Tuning a minibinder against a DUF1795 protein

The starting design is a 65-residue minibinder that lays its first helix across the strands and a helix of its target, a DUF1795 domain-containing protein from the Telluria group. All structures and binding outcomes here are computed, and none has been measured.

Target sequence: MNEPMSERAMYHANHATFELPAQLKDKTMHMFTLRDDGPSEFNVVVSHADVKPEEQLDKFGERLTKELTRALPRFQLKAMTERLVDGAPALELAYSWRNEAGFMHQRQVITLVQGSKPGTIEAMLMAATCLREFSDEWNAAFDAIVDSIRLRRPLPKAQDGPPAAPSPALPTIFALSEPRKTLHVFADRHEAGSKLSARDVNQDHWEFYDAEGTRLQANVSRTNAGLSLLRPSGTVTLERKAEPPGPALAERLHLAQYIQASSSSVPFYSLTEVRAHLDQVAER

Starting binder: SPEDLELRFIPIAIRVLSYFTFSSPGKDPDKQREWAEIKGLFKEALQNNDLEMLEEALERLDALF

A model of the two together, with the target as the first chain:
Amino acid sequence: MNEPMSERAMYHANHATFELPAQLKDKTMHMFTLRDDGPSEFNVVVSHADVKPEEQLDKFGERLTKELTRALPRFQLKAMTERLVDGAPALELAYSWRNEAGFMHQRQVITLVQGSKPGTIEAMLMAATCLREFSDEWNAAFDAIVDSIRLRRPLPKAQDGPPAAPSPALPTIFALSEPRKTLHVFADRHEAGSKLSARDVNQDHWEFYDAEGTRLQANVSRTNAGLSLLRPSGTVTLERKAEPPGPALAERLHLAQYIQASSSSVPFYSLTEVRAHLDQVAER
Amino acid sequence: SPEDLELRFIPIAIRVLSYFTFSSPGKDPDKQREWAEIKGLFKEALQNNDLEMLEEALERLDALF
């Protein structure tokens, strides 16, 4: 096709800038190690991946975490944190895994950028790896590297969907079980998905809501019945739909007699606090 | 999908890179030769975006240790 060969995109390498035909795929990875040869104690790898059409950072992070869980032996997610990279939204994953030679501990930062081809979006991934848990020195080194990032092609601040609601700011997830007469309060979507298994959702009919009390779609893996012996069963993902799949929490909260907070960091510990919060959201 | 294939590729590349970064074949000439062959296979897997080649490189590295 002559039209694709005539399209060009500027490519910025470390020592030079040049134009490439748009159909050429960038397979570069940047690897930085302490030693030229032999075992190292620390490395940094910068890579990139294509983002699906209209995929947001949280969905990309979920897809990446799913693939890490599938592919890395003895994978343990230690933390998933929202942060900023050069003022742009980013996710940081902290995790461990092992190969036949030993344990790996990783901190990985993900942010979305404009792709090298016009009109595309890519994820930039930066991962640091240590053979042991990160020391204070290596944590400081990685923090300094991340703080120094300047994005050459940041995403524009366009608001393609509805504007972020003025400060729901709260990543809080509510889960209501009518059979158990219980409201669970989770700090965020990740905690909710990790602490309630697919079996729990099916047995106790958990209904999930965002911080504004809007019903979320819960998606439960078909392999949750233990068909995947290599994967943890019980994975639940939560999705906000333009048409909520059910009534708001404000209409259903009266079914709860008990409240359980998943951690000390949640903002609600009583049904009275939740009711007051939902009343405030409704007055907005 | 190409995006899903790429995302499946990345963790396996991480596994391969972790061997090359944090381990060595030692002084055994047979292991040194295998290590070098696997490096060549890995480079080819990246150049061709070939997941099957990448998985072969990984299997041979796992077997080396």

At one end of that first helix, Asp4 forms salt bridges with target Lys52 and Arg63, and Leu7 rests against target Phe60, Arg63, Leu64 and Glu67. At the other, Phe22 nestles among target residues including Phe42, Met104 and Leu131. Target residues are always labelled as such, and all others belong to the binder. Each trial is compared with the parent sequence, the best design up to that point.

Q: What does Glu3Tyr + Leu7Tyr + Arg8Asn do to affinity for the target?

A: It sharply reduces predicted affinity. In the parent sequence, Glu3 touches target Asp50 and Lys52, while Leu7 and Arg8 lean on the target helix. The variant has no reliable pose. Tyrosine may be too bulky or polar for position 7, but the blame cannot be assigned to one substitution.

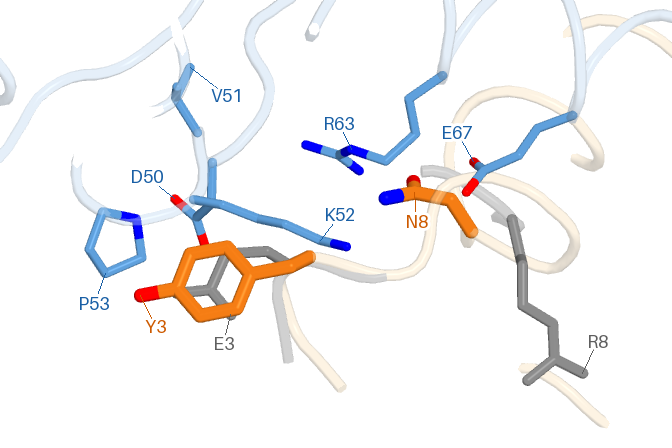
Glu3Tyr and Arg8Asn near target Asp50, Lys52, Arg63 and Glu67, with old side chains gray, new ones orange and target residues blue. Here and below, any dashes link polar atoms that lie close in one sampled model; a bond that most other predictions lack is treated as absent in the text.

Q: Does Glu3Arg + Arg15Lys + Phe22Met make this a weaker binder?

A: Yes, it is predicted to be far weaker, and its placement becomes uncertain. Arg15 normally hydrogen bonds to the backbone of target Ala71 and lies against target Leu72, Pro73 and Trp97. Giving up both its flat guanidinium group and the Phe22 ring may cost too much packing.

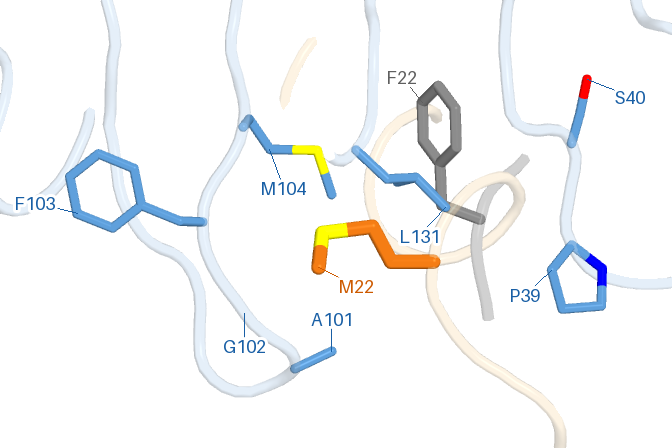
Phe22Met beside target Pro39, Ser40, Met104 and Leu131.

Q: Is Asp4Thr + Leu7Glu + Ile12Phe worth pursuing for binding?

A: No, it is expected to bind much worse. Threonine cannot make the Asp4 salt bridges, and glutamate brings a charge to the leucine's site by target Phe60 and Leu64. Either could hurt, whereas Ile12 only grazes target Ala71 to begin with. Without a dependable pose, this remains inference.

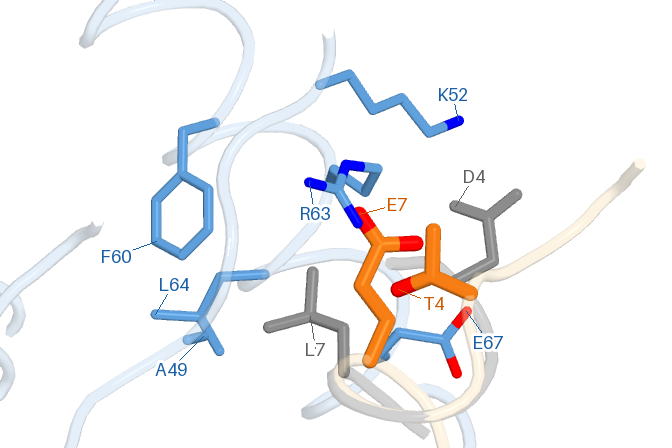
Leu7Glu and Asp4Thr, overlaid on the parent pose, with target Lys52, Phe60, Arg63 and Leu64.

Q: Which word fits the binding of Asp4Asn + Leu7Phe + Ser24Asp, stronger or weaker?

A: Weaker, by prediction. Phe7 keeps the leucine's neighbors and Asp24 still meets target Pro39, but neutral Asn4 only brushes target Lys52 and Arg63. Glu6 also loses its hydrogen bond to the backbone of target Asp50. The missing salt bridges plausibly loosen this end of the helix, though the larger ring may contribute.

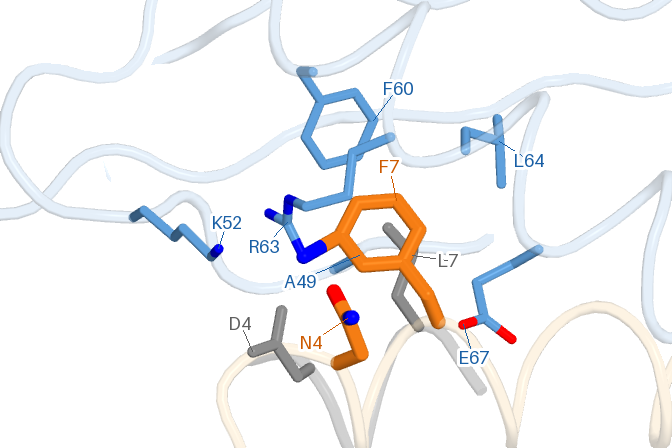
Leu7Phe and Asp4Asn with target Lys52, Phe60, Arg63 and Glu67.

Q: Is Asp4Ser + Arg8Tyr + Phe22Ala likely to strengthen binding?

A: No, predicted binding falls steeply, and no convincing complex emerges. Alanine cannot fill the space Phe22 occupies between target Asn43, Met104 and Leu131, and serine lacks the charge of Asp4. Both ends of the helix probably lose their hold.

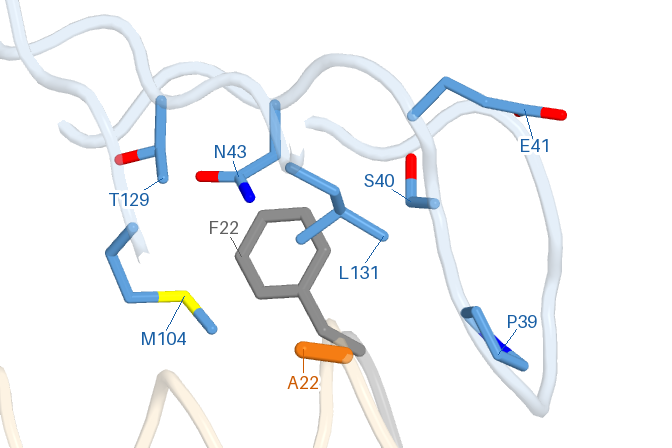
Phe22Ala among target Asn43, Met104, Thr129 and Leu131.

Q: What does Ser1Lys + Arg8Asn do to affinity?

A: It reduces computed affinity and leaves the pose in doubt. Arg8 lies against target Glu67 in the parent sequence, and a short, neutral asparagine may suit that acidic neighbor less well. Ser1 skims target Lys52, so a lysine there could also add repulsion.

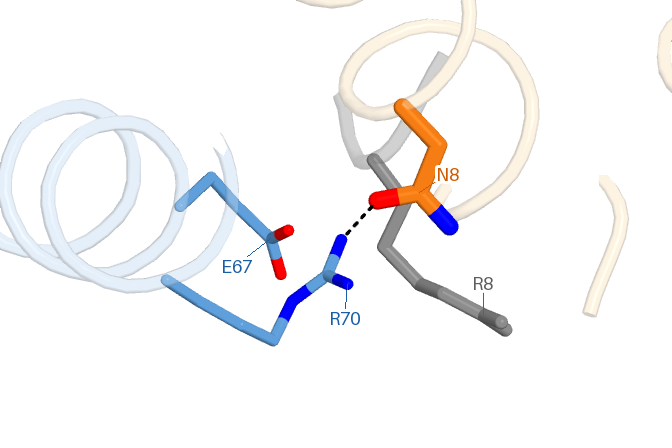
Arg8Asn near target Glu67 and Arg70.

Q: Would Leu7Gln + Pro11Arg make the design a weaker binder?

A: Yes, weaker as modelled. Gln7 keeps no lasting contact with the target. Pro11 sits against target Glu67, Leu68 and Ala71, whereas Arg11 retains only the last of these and approaches the like charge of target Arg70. The Glu3 contacts vanish too. Polar side chains seem poorly matched to this largely nonpolar stretch.

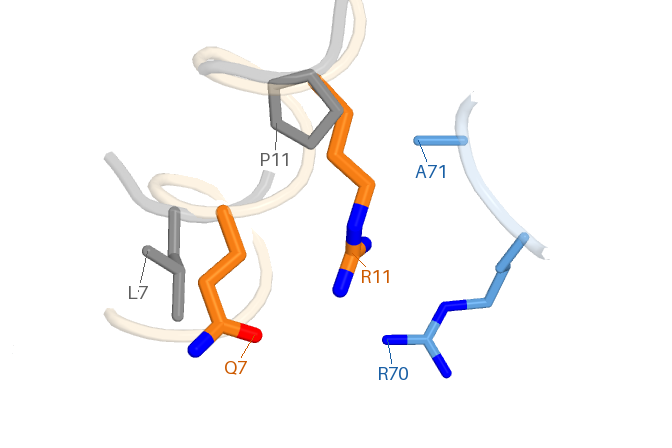
Pro11Arg and Leu7Gln with target Arg70 and Ala71, the old binder overlaid on the new pose.

Q: Is the Glu6Ala + Ser18Trp + Phe22Val variant worth pursuing?

A: No, its predicted binding is far worse, with no trustworthy pose. Alanine removes the Glu6 side chain that bonds to the backbone of target Asp50. Tryptophan may crowd target Trp97 and Met104, where the small Ser18 fits, while valine probably underfills the Phe22 pocket.

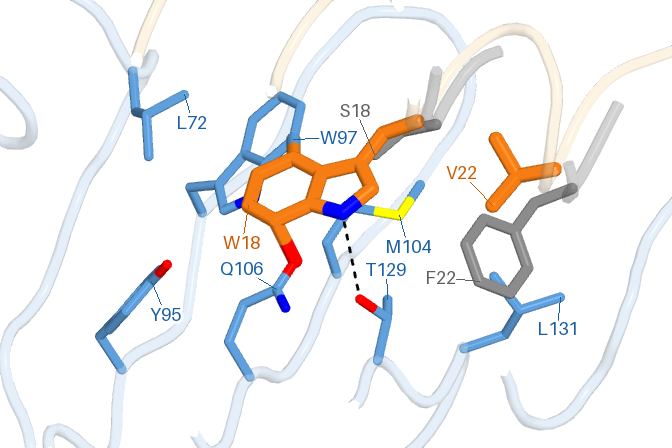
Phe22Val and Ser18Trp with target Trp97, Met104, Thr129 and Leu131.

Q: Stronger or weaker: how does Tyr19Met + Ser24Asp + Asp62Leu bind?

A: Weaker, in the prediction. Tyr19 rests on target Asn99 and Ala101 and hydrogen bonds to the backbone of target Glu100, but methionine hardly reaches that loop. Asp24 and Leu62 keep the old contacts at their positions, making the lost tyrosine the likeliest cause. A new salt bridge from Arg8 to target Glu67 is not enough to compensate.

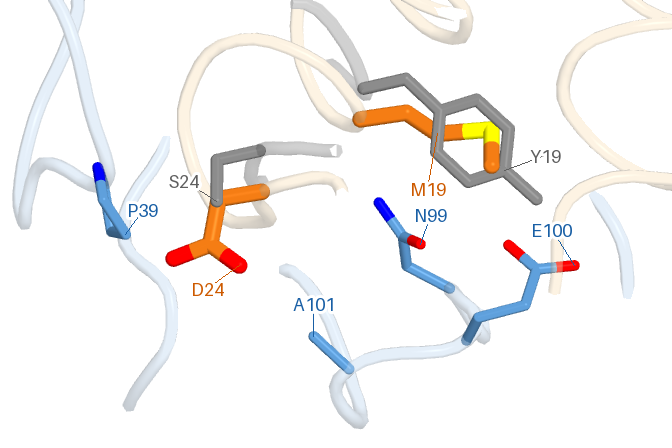
Tyr19Met and Ser24Asp with target Pro39, Asn99, Glu100 and Ala101.

Q: Is Leu17Phe + Ser18Ala + Glu59Arg likely to strengthen binding?

A: Yes, predicted binding improves, and this becomes the parent sequence. Leu17 touches target Met29 and Met31, while Phe17 spreads over target Met31, Phe32, Asn43 and Val45. Nearby, Ile10 picks up target Ser47 and Ala13 picks up target Met29, although Pro11 loses target Glu67. Ala18 keeps the serine's neighbors, and position 59 stays off the interface. Better coverage of the strands by the ring is a reasonable explanation, but it is not tested alone.

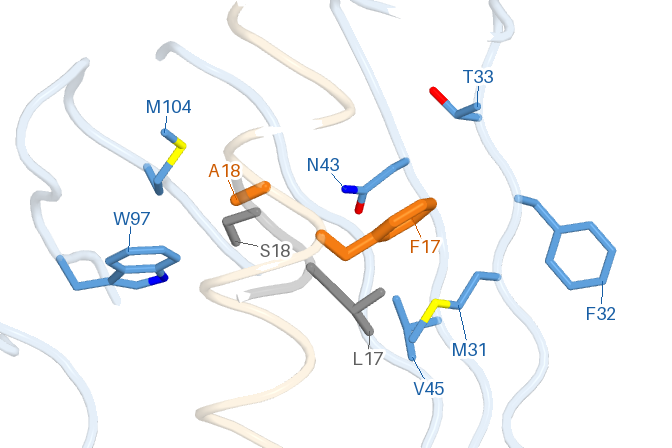
Leu17Phe and Ser18Ala with target Met31, Asn43, Val45, Trp97 and Met104.

Q: What happens to affinity with Phe17Tyr + Leu46Phe?

A: Predicted affinity drops greatly. Tyr17 contacts target Met29 and Met31 but no longer target Asn43 or Val45, and position 46 shifts from target Met31 to target Lys27 and Met29. Ile10 and Ile14 lose strand contacts as well. The added hydroxyl may be hard to bury, or the larger Phe46 may disturb the fit.

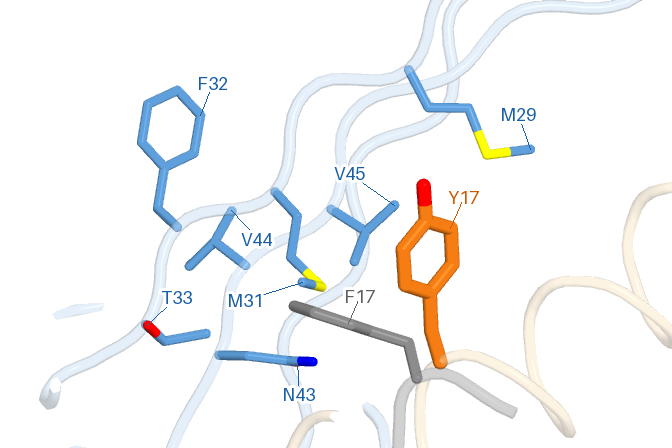
Phe17Tyr with target Met29, Met31, Asn43 and Val45.

Q: Does Pro11Ile + Asn49His make this a weaker binder?

A: No, it is in fact predicted to be stronger, and both substitutions join the parent sequence. Ile11 keeps the proline's contacts with target Leu68, Ala71 and Leu72 and regains target Glu67. His49 meets target Lys27 just as asparagine does. Isoleucine offers more nonpolar surface and a backbone NH that could steady the helix, though histidine may share the credit.

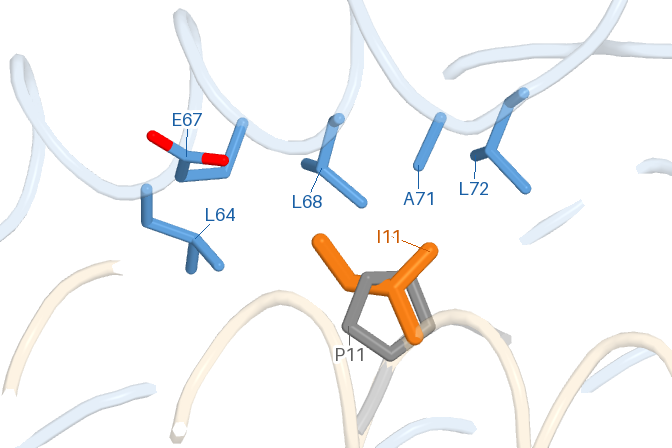
Pro11Ile beside target Glu67, Leu68, Ala71 and Leu72.

Q: Is Ile11Phe + Arg15Lys worth pursuing for binding?

A: No, it is expected to bind worse. Phe11 reaches target Leu64 but gives up target Leu72. Lys15 preserves the hydrogen bond to the backbone of target Ala71 yet loses target Pro73. Both substitutions keep the general chemistry, which suggests that shape matters here.

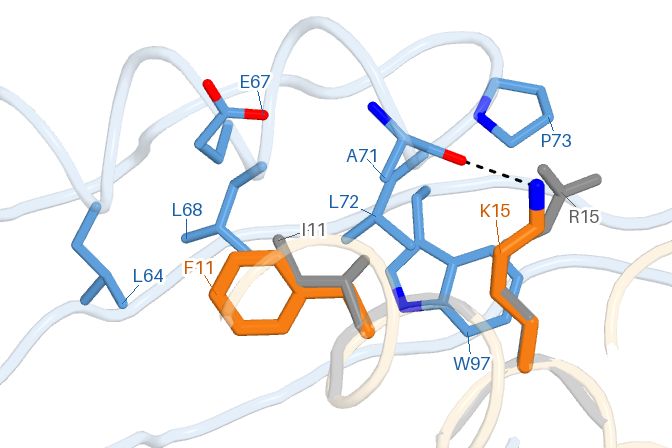
Ile11Phe and Arg15Lys with target Leu64, Ala71, Leu72, Pro73 and Trp97.

Q: Is binding stronger or weaker with Tyr19His + Phe22Tyr?

A: Much weaker, as computed. His19 only skims target Asn99 and lacks the hydrogen bond to target Glu100. Tyr22 holds on to target Met104 and Leu131 but loses the rest of the pocket, including target Ser40 through Asn43. The pocket may have no room for a hydroxyl, although either substitution could drive the loss.

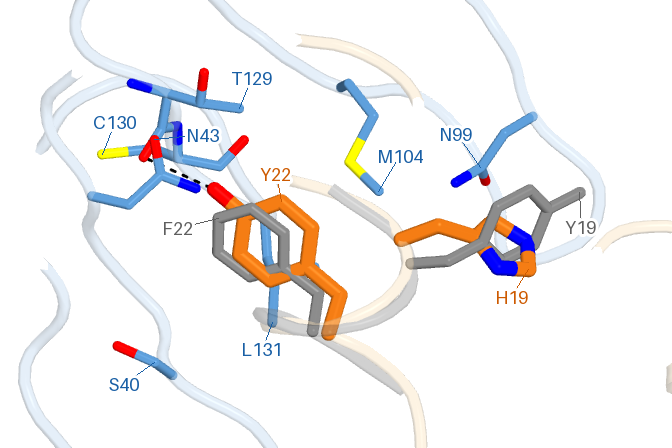
Phe22Tyr and Tyr19His with target Ser40, Asn43, Asn99, Met104 and Leu131.

Q: Is Ser1Ala + Phe42Met likely to strengthen binding?

A: No, it is predicted to weaken it. The binder's Phe42, on its second helix, rests on target Met31, and methionine does not sustain that contact. The Ala1 backbone gains a hydrogen bond to target Arg70, but Glu3 and Asp4 lose their hold on target Lys52, suggesting that the start of the helix shifts.

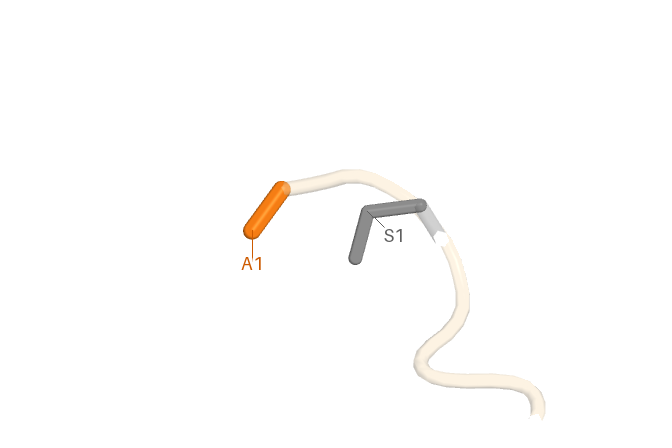
Ser1Ala, with the old binder overlaid on the new pose and no target residue near enough to draw.

The best design overall carries Pro11Ile + Leu17Phe + Ser18Ala + Asn49His + Glu59Arg. Its modelled interface is confident, and its predicted binding is far better than that of the starting design.

Final binder: SPEDLELRFIIIAIRVFAYFTFSSPGKDPDKQREWAEIKGLFKEALQNHDLEMLEEALRRLDALF

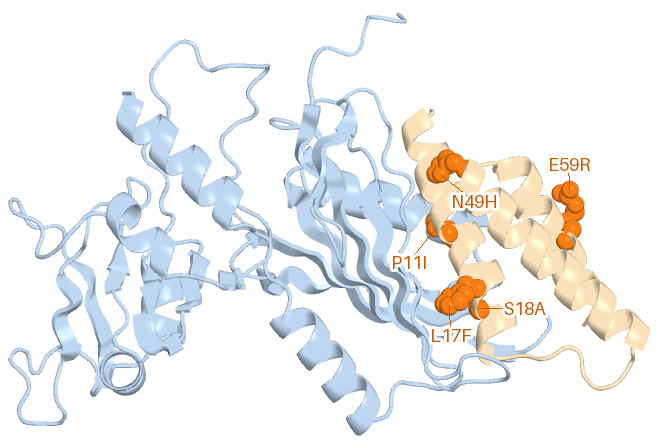
The final complex, with the target pale blue, the binder pale orange and side chains that differ from the start as orange spheres.

For this target, the predictions favor a helix with a closely fitted nonpolar face: Leu7 and Ile11 against the target helix, Phe17 over target Met31 and Val45, and Phe22 in the pocket by target Met104 and Leu131. A small residue at position 18 fits beside target Trp97, and the binder's Phe42 and Leu46 help cover target Met31.

Around that face, they favor specific polar partners: acidic Asp4 for target Lys52 and Arg63, Arg15 for the backbone of target Ala71, and Tyr19 for the backbone of target Glu100. They disfavor removing the charge at position 4, polar or aromatic replacements at 7 and 11, tyrosine at 17 or 22, and smaller side chains at 19 or 22. Because every trial combines substitutions, these preferences are inferences, with the most consistent support for keeping Asp4, Leu7 and Phe22.